# Side-chain replacements in a minibinder against FliS

The starting design is a helical minibinder of 74 residues, modelled against helices of the flagellar export chaperone FliS from Anaeromicrobium. Every complex described here is a predicted structure, and every effect on binding is judged by computation rather than measured.

Target sequence: MIDNEYYINKISTSNEAGLIAVMYELLIRHMGNCISKIENKEIDYVHVQKCKDILNEFFLITKGNNEISNNIRGLLLYVNKLIDKGYHLKDVNQYKESIKIIHPLYEAWDQLSKCESNDVNRYNGYGMDKMYTHNNFNGKG

Starting binder sequence: MSIKKKAEIKAKFVMRLDRRAIIALKLLNPEDPDLSEIKDFLLENIDELAELRKSFKSEEDAVKYFAEYLKKQQ

The binder's first helix lies along the target's N-terminal region, placing Ile9 on target Ile8, Phe13 on target Ile11 and Ser12, and Arg16 against the target's backbone. The second helix sets Ala21 on target Leu19 and Ala24 on target Ile11, and reaches across to target Met23 and Ile54 with Leu27. In the following loop, binder Pro30 rests on target Lys50.

Each variant is built on and compared with the incumbent, the best design up to that point. Replacements always refer to binder residues.

## Met15→Glu

Met15, in the binder's first helix, has no steady contact with the target. Relative to the starting design, Met15→Glu leaves the predicted association about the same, and it is not kept.

The pose shifts nonetheless. Glu15 packs on Gly125 and Tyr126 in the target's C-terminal stretch and hydrogen-bonds with Tyr126, which also gains contacts with binder Ala11, Phe56 and Glu59. Binder Lys12 stops packing on target Ser12, so gains and losses may cancel.

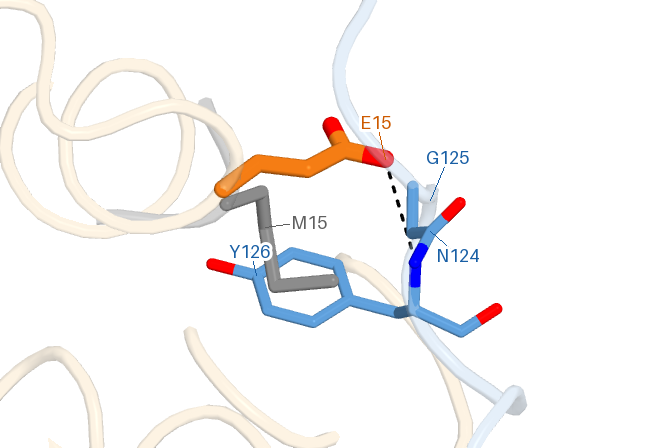
Met15→Glu near target Asn124, Gly125 and Tyr126, with the old binder laid onto the new pose, the old side chain gray, the new one orange and target residues blue. In every panel, a dashed line is a polar contact in that particular model; the discussion ignores those that don't recur across predictions.

## Met15→Glu + Arg20→Gln

The same replacement is paired with one at Arg20, a second-helix residue that packs on target Glu16 and forms a salt bridge with it. In this variant, the predicted bond with the target is far weaker than in the incumbent, which stays.

No reliable pose emerges. Since Met15→Glu alone is neutral, the loss points to Arg20→Gln. Glutamine is shorter and uncharged, and cannot keep the salt bridge.

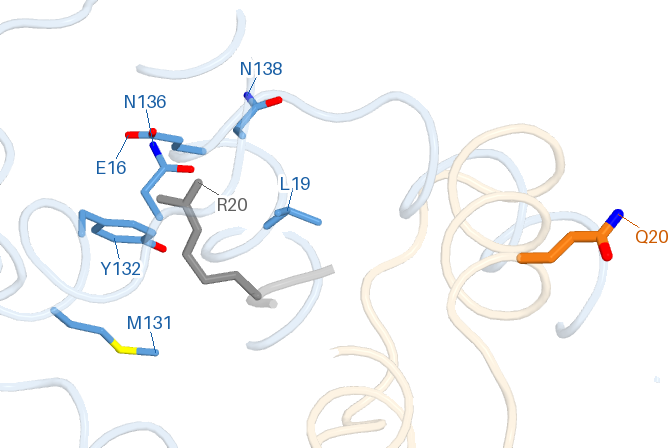
Arg20→Gln overlaid on the earlier pose, near target Glu16, Leu19 and Tyr132.

## Arg16→Tyr

Arg16, in the binder's first helix, hydrogen-bonds to the backbone of target Ile11, Ser12 and Ser14. The Arg16→Tyr variant is predicted to bind much worse and is dropped.

Its position on the target is uncertain. Arginine can donate hydrogen bonds to several backbone carbonyls at once, which a rigid ring with one hydroxyl probably cannot imitate.

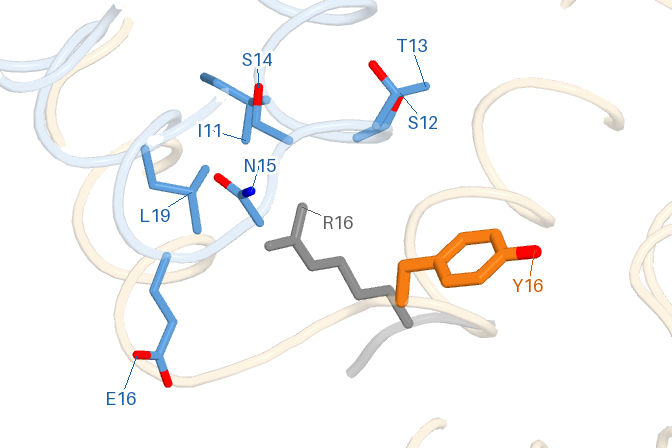
Arg16→Tyr beside the target segment from Ile11 to Glu16.

## Met15→Glu + Asn29→Asp

Met15 is still free of steady contacts, and Asn29, in the loop after the binder's second helix, only grazes target Asn4. The binder bearing both replacements is predicted to stick better than the starting design and becomes the incumbent.

Asp29 hydrogen-bonds to target Asn4. The pose again shifts, with binder Ala11, Glu15 and Arg53 meeting target Tyr126, while binder Lys12 trades packing on target Ser12 for a hydrogen bond to target Asn9. Because Met15→Glu alone changes little, Asn29→Asp likely supplies the gain, at least in this pairing. A carboxylate is a good acceptor for an asparagine amide.

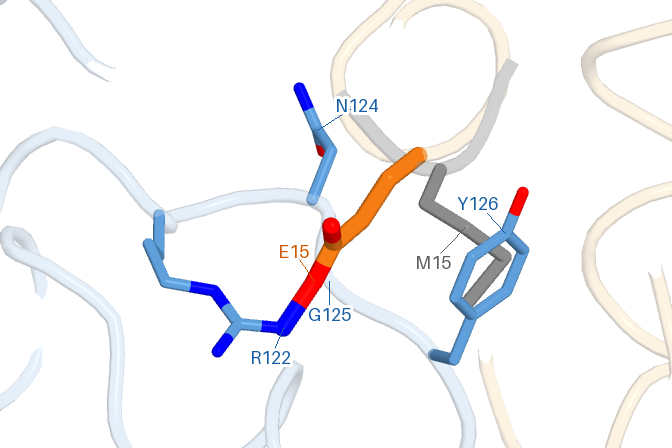
Met15→Glu near target Arg122, Asn124, Gly125 and Tyr126, with the old binder laid onto the new pose.

## Phe13→Thr + Ala21→Ile

Binder Phe13 packs on target Ile11 and Ser12, and binder Ala21 on target Leu19. With both replaced, the variant is expected to bind far less strongly than the incumbent and is set aside.

No dependable complex is obtained. Threonine may leave a gap where the ring lay, and isoleucine may crowd a spot that fits alanine, but the effects cannot be separated.

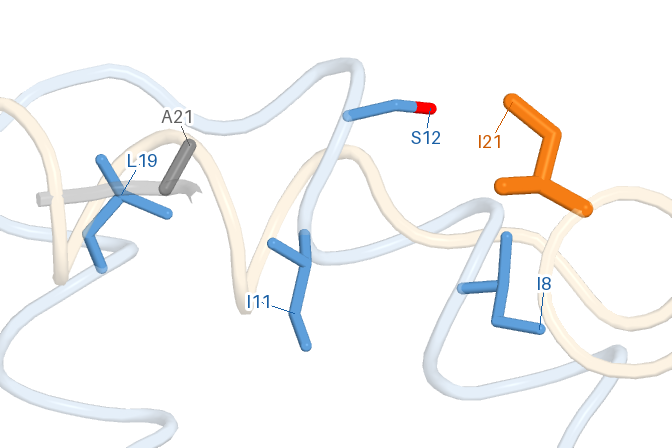
Ala21→Ile overlaid on the earlier pose, near target Ile8, Ile11, Ser12 and Leu19.

## Arg16→Glu + Ile23→Arg

In the incumbent, Arg16 hydrogen-bonds to the backbone of target Ser14, and second-helix Ile23 packs on target Glu57. Together the replacements greatly weaken the predicted association, and neither is kept.

The variant has no well-defined pose. Glutamate cannot donate to a backbone carbonyl, which fits the result with tyrosine at this position, though Ile23→Arg may contribute as well.

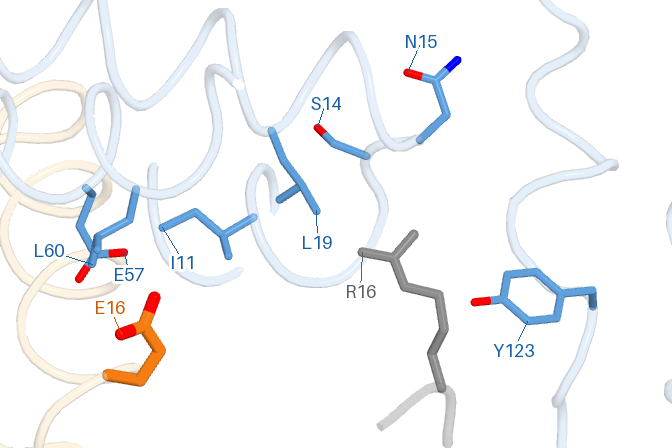
Arg16→Glu overlaid on the earlier pose, near target Ile11, Ser14, Asn15 and Glu57.

## Lys5→Arg + Leu28→Gln

Lys5, in the binder's first helix, now just brushes target Glu5, while loop residue Leu28 packs on target Asn4, Tyr7 and Ile8. In this variant, the modelled bond is much weaker than in the incumbent, which stands.

The binder cannot be placed reliably. Lys5→Arg preserves the charge, so a polar amide against the largely nonpolar Tyr7 and Ile8 of the target is the likelier cause, though it is not tested alone.

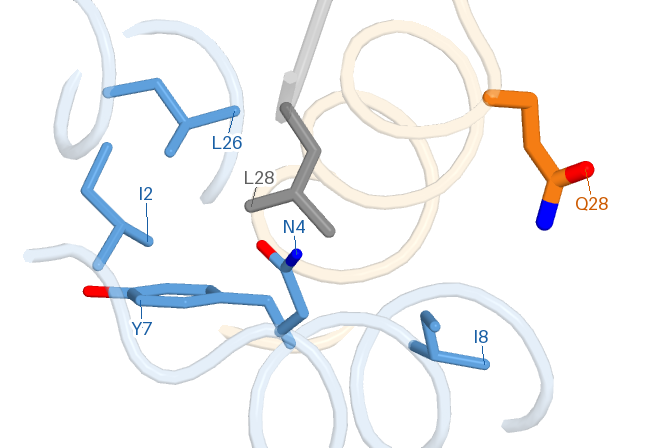
Leu28→Gln overlaid on the earlier pose, near target Asn4, Tyr7, Ile8 and Leu26.

## Leu35→Lys + Ala62→Ser

Binder Leu35, in a loop, makes only glancing contact with target Ile8, and Ala62, in the fourth helix, packs on target Tyr126. The variant is predicted to bind far worse and is not carried forward.

No trustworthy pose results. Both replacements add polarity, and serine might disturb the packing on target Tyr126, but such modest contacts do not readily explain so large a loss.

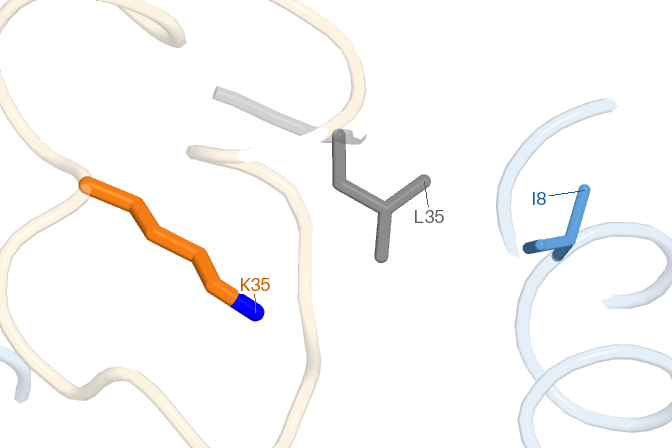
Leu35→Lys overlaid on the earlier pose, beside target Ile8.

## Leu27→Thr + Phe56→Leu

Leu27, at the end of the binder's second helix, packs on target Asp53 and Ile54, and loop residue Phe56 on target Tyr126. The binder bearing these replacements is expected to stick much worse than the incumbent and is discarded.

Its placement is unresolved. Both side chains shrink, so threonine may fall short of target Ile54, or leucine may be a poor substitute for an aromatic ring against the tyrosine.

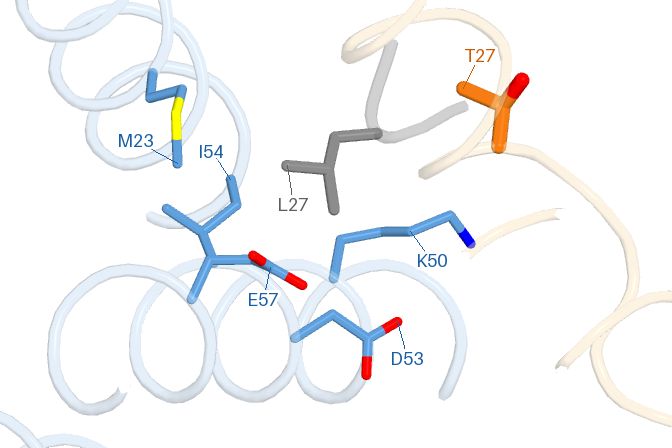
Leu27→Thr overlaid on the earlier pose, near target Met23, Asp53, Ile54 and Glu57.

## Lys5→Tyr + Ala11→Leu

Both positions lie in the binder's first helix. Lys5 lightly touches target Glu5, and the backbone of Ala11 hydrogen-bonds to target Tyr126. The variant is computed to bind far less strongly, leaving the incumbent in place.

The prediction settles on no clear pose. Leucine retains the backbone, but its bulk could keep target Tyr126 away. Losing the positive charge near target Glu5 could also matter.

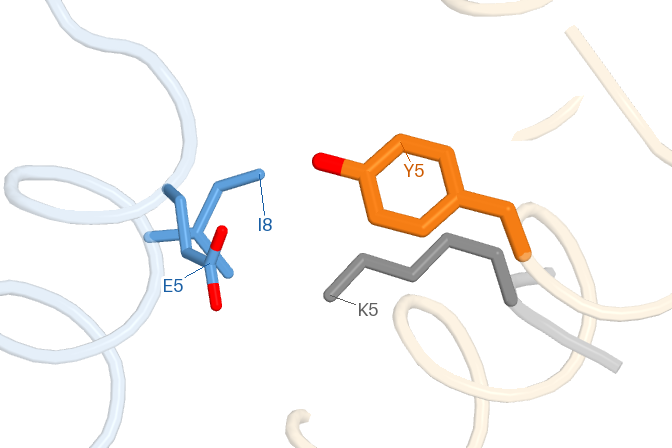
Lys5→Tyr overlaid on the earlier pose, near target Glu5 and Ile8.

## Leu27→Met

This time binder Leu27, which rests on target Asp53 and Ile54, is replaced alone. Relative to the incumbent, Leu27→Met strengthens the predicted association. The new incumbent carries Glu15, Met27 and Asp29.

Met27 packs on target Ile54, and binder Glu15 gains a hydrogen bond to the backbone of target Tyr126. Flexible methionine may accommodate this particular pose while keeping the contact nonpolar, although its own contacts show no obvious advantage.

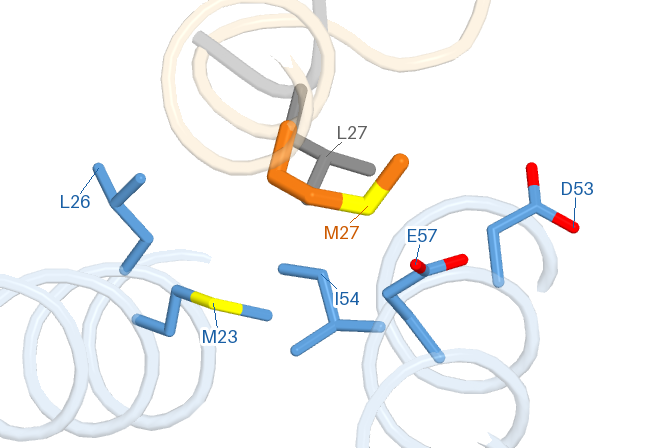
Leu27→Met near target Met23, Leu26, Asp53, Ile54 and Glu57.

## Lys54→Ala

Lys54, in the binder's third helix, is only marginally in contact with target Asp129. In the Lys54→Ala variant, the predicted bond is far weaker than in the incumbent, so the lysine stays.

No credible pose is found. The slight contact hardly accounts for this, though charge attraction can act without close packing.

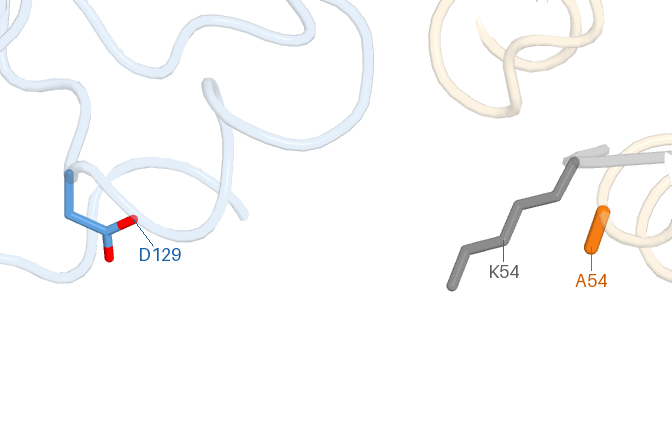
Lys54→Ala beside target Asp129.

## Arg53→Leu

The neighbouring binder residue, Arg53, skims target Asn124 and Tyr126. The Arg53→Leu variant is predicted to bind much worse and is dropped.

The complex is again poorly defined, and the contacts do not say why. As with Lys54→Ala, a positive charge is removed, which may matter against the target's many acidic residues.

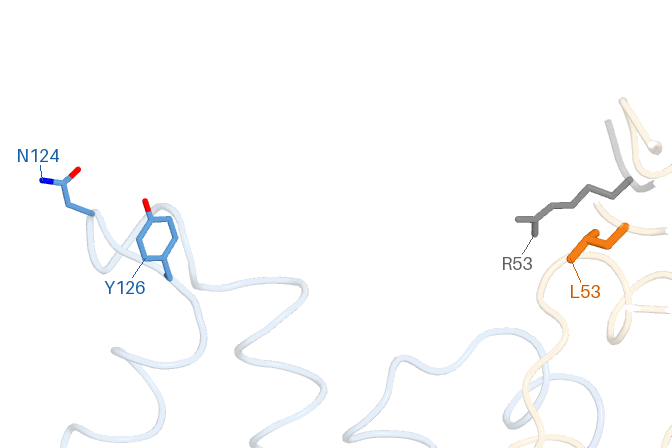
Arg53→Leu near target Asn124 and Tyr126.

## Lys12→Ala + Phe56→Ala

Lys12, in the binder's first helix, hydrogen-bonds to target Asn9, and Phe56 packs on target Tyr126. The binder bearing both alanines is modelled as sticking far worse than the incumbent and is not kept.

It has no reliable pose. Alanine offers neither a side-chain donor nor a ring, and either loss could be responsible.

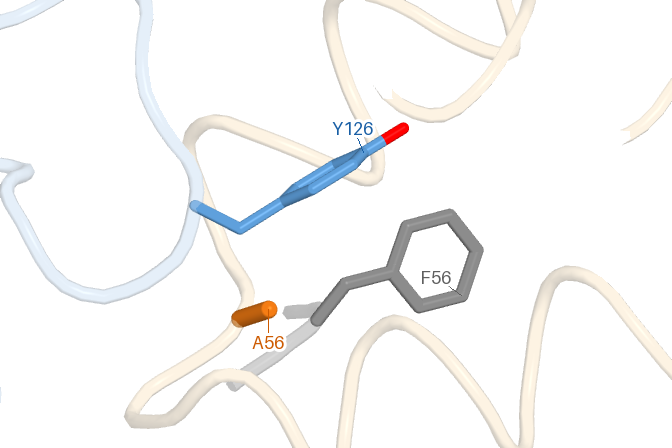
Phe56→Ala overlaid on the earlier pose, beside target Tyr126.

## Phe13→Ser + Arg20→His

Binder Phe13 covers target Ile11 and Ser12, and binder Arg20 holds the salt bridge with target Glu16. The variant is expected to bind much less strongly, and the incumbent is unchanged.

No convincing arrangement emerges. Serine gives up the nonpolar surface, and histidine is short and mostly neutral. The result agrees with earlier variants at both positions without isolating either.

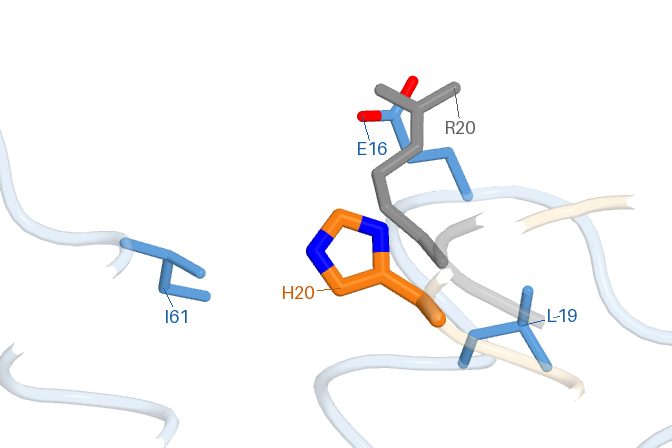
Arg20→His near target Glu16, Leu19 and Ile61.

## Glu15→Met + Leu35→Lys

Binder Glu15 packs on target Gly125 and Tyr126 and hydrogen-bonds with the latter, while Leu35 by now has no steady target contact. The pair strengthens the predicted association, giving an incumbent with Met27, Asp29 and Lys35.

Neither Met15 nor Lys35 contacts the target steadily. The pose shifts, with binder Ala11 and Phe56 leaving target Tyr126 and binder Lys5 losing a salt bridge with target Glu5. Binder Met1, Lys12 and Ile23 gain packing on target Glu5, Ser12 and Met23, respectively. The benefit probably comes from better seating on the target's helices, and cannot be assigned to one replacement. Lys35 is evidently tolerated here, so its earlier result may reflect Ala62→Ser or the different pose.

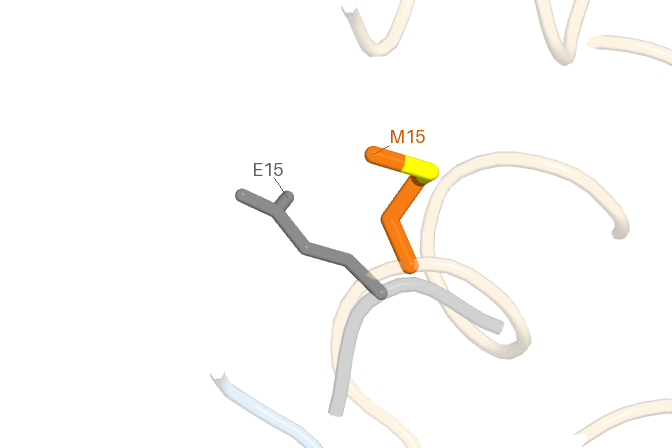
Glu15→Met with the old binder laid onto the new pose and no target residue close enough to be drawn.

## Met27→Leu

Binder Met27 now packs on target Met23, Asp53 and Ile54, and its backbone hydrogen-bonds to target His30. In the Met27→Leu variant, the predicted bond is stronger than in the incumbent, and the leucine is carried forward with Asp29 and Lys35.

Leu27 keeps the same contacts, while binder Ile23 and Ala24 stop packing on target Met23, so the contacts do not explain the gain. Since the opposite replacement helped earlier, the preference seems to depend on the pose and the other residues present.

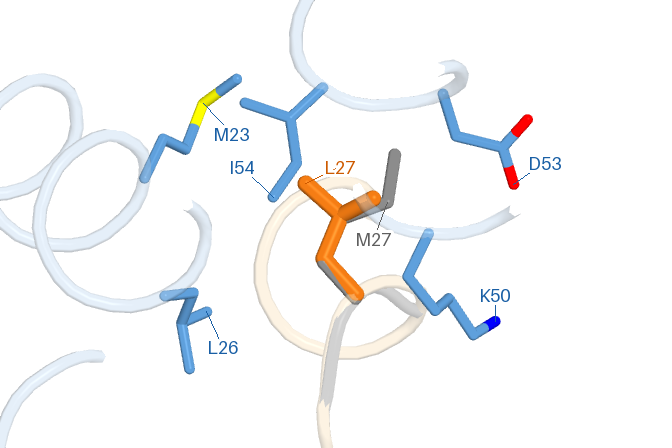
Met27→Leu near target Met23, Leu26, Lys50, Asp53 and Ile54.

## Arg20→Leu

Besides its packing and salt bridge with target Glu16, binder Arg20 now packs on target Tyr132 and hydrogen-bonds to its backbone. The Arg20→Leu variant is predicted to bind far worse and is set aside.

No firm pose remains. Leucine can make neither polar interaction and, like glutamine and histidine, lacks arginine's reach and steady positive charge, which probably explains the loss.

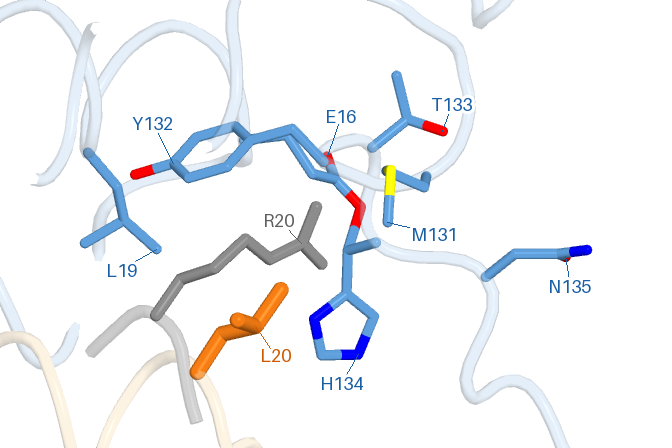
Arg20→Leu overlaid on the earlier pose, near target Glu16, Leu19 and Tyr132.

## Asp29→Gly

Binder Asp29 hydrogen-bonds to target Asn4 through its own backbone. The binder bearing Asp29→Gly is predicted to stick much worse than the incumbent, so the aspartate stays.

Gly29 keeps that hydrogen bond, but the pose shifts. Binder Pro30 leaves target Lys50, and binder Glu31 loses a salt bridge with target Lys37 and a hydrogen bond to target His47. New packing of binder Arg20 on target Leu19, Met23 and Ile61 does not compensate. Glycine probably loosens a loop that aspartate helps hold in shape.

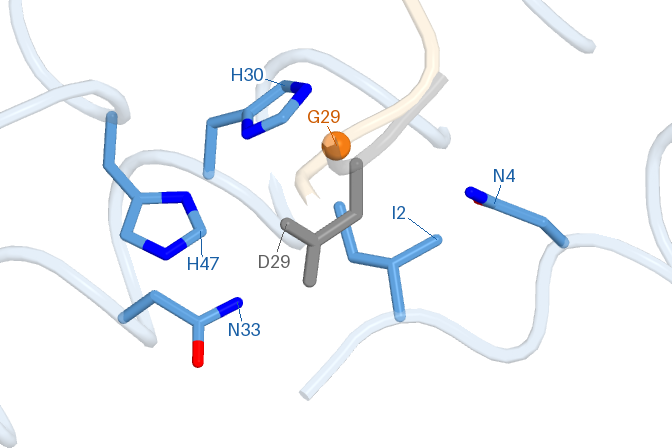
Asp29→Gly near target Asn4, His30, Asn33 and His47.

## The resulting design

The best design overall is the incumbent left by Met27→Leu. It differs from the start only by Asn29→Asp + Leu35→Lys, yet is predicted to bind far better, with a confidently modelled interface.

Final binder sequence: MSIKKKAEIKAKFVMRLDRRAIIALKLLDPEDPDKSEIKDFLLENIDELAELRKSFKSEEDAVKYFAEYLKKQQ

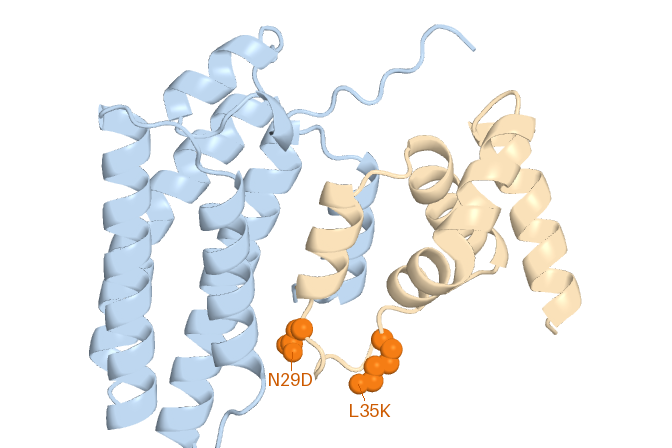
The final complex, with the target pale blue, the binder pale orange and the side chains that differ from the start as orange spheres.

## What the target wants from a binder

The predictions most clearly favor arginine at binder positions 16 and 20, the first donating to the target's backbone at Ser14 and the second pairing with target Glu16. Around them they favor nonpolar packing, with Phe13 on target Ile11, leucine or methionine at 27 on target Ile54, and Leu28 on target Tyr7 and Ile8. The evidence for Phe13 and Leu28 comes only from paired replacements.

They also favor aspartate at binder position 29, in a loop that sets Pro30 against target Lys50 and Glu31 against target Lys37 and His47. Lysine is acceptable at 35 without touching the target steadily, and the extra contacts with target Tyr126 prove dispensable.

The models argue against replacing either interface arginine, putting small or polar side chains at the packing positions, and placing glycine at 29. Even light contacts call for care, since replacing binder Arg53 or Lys54 carries a large predicted cost in the pose where each is tested.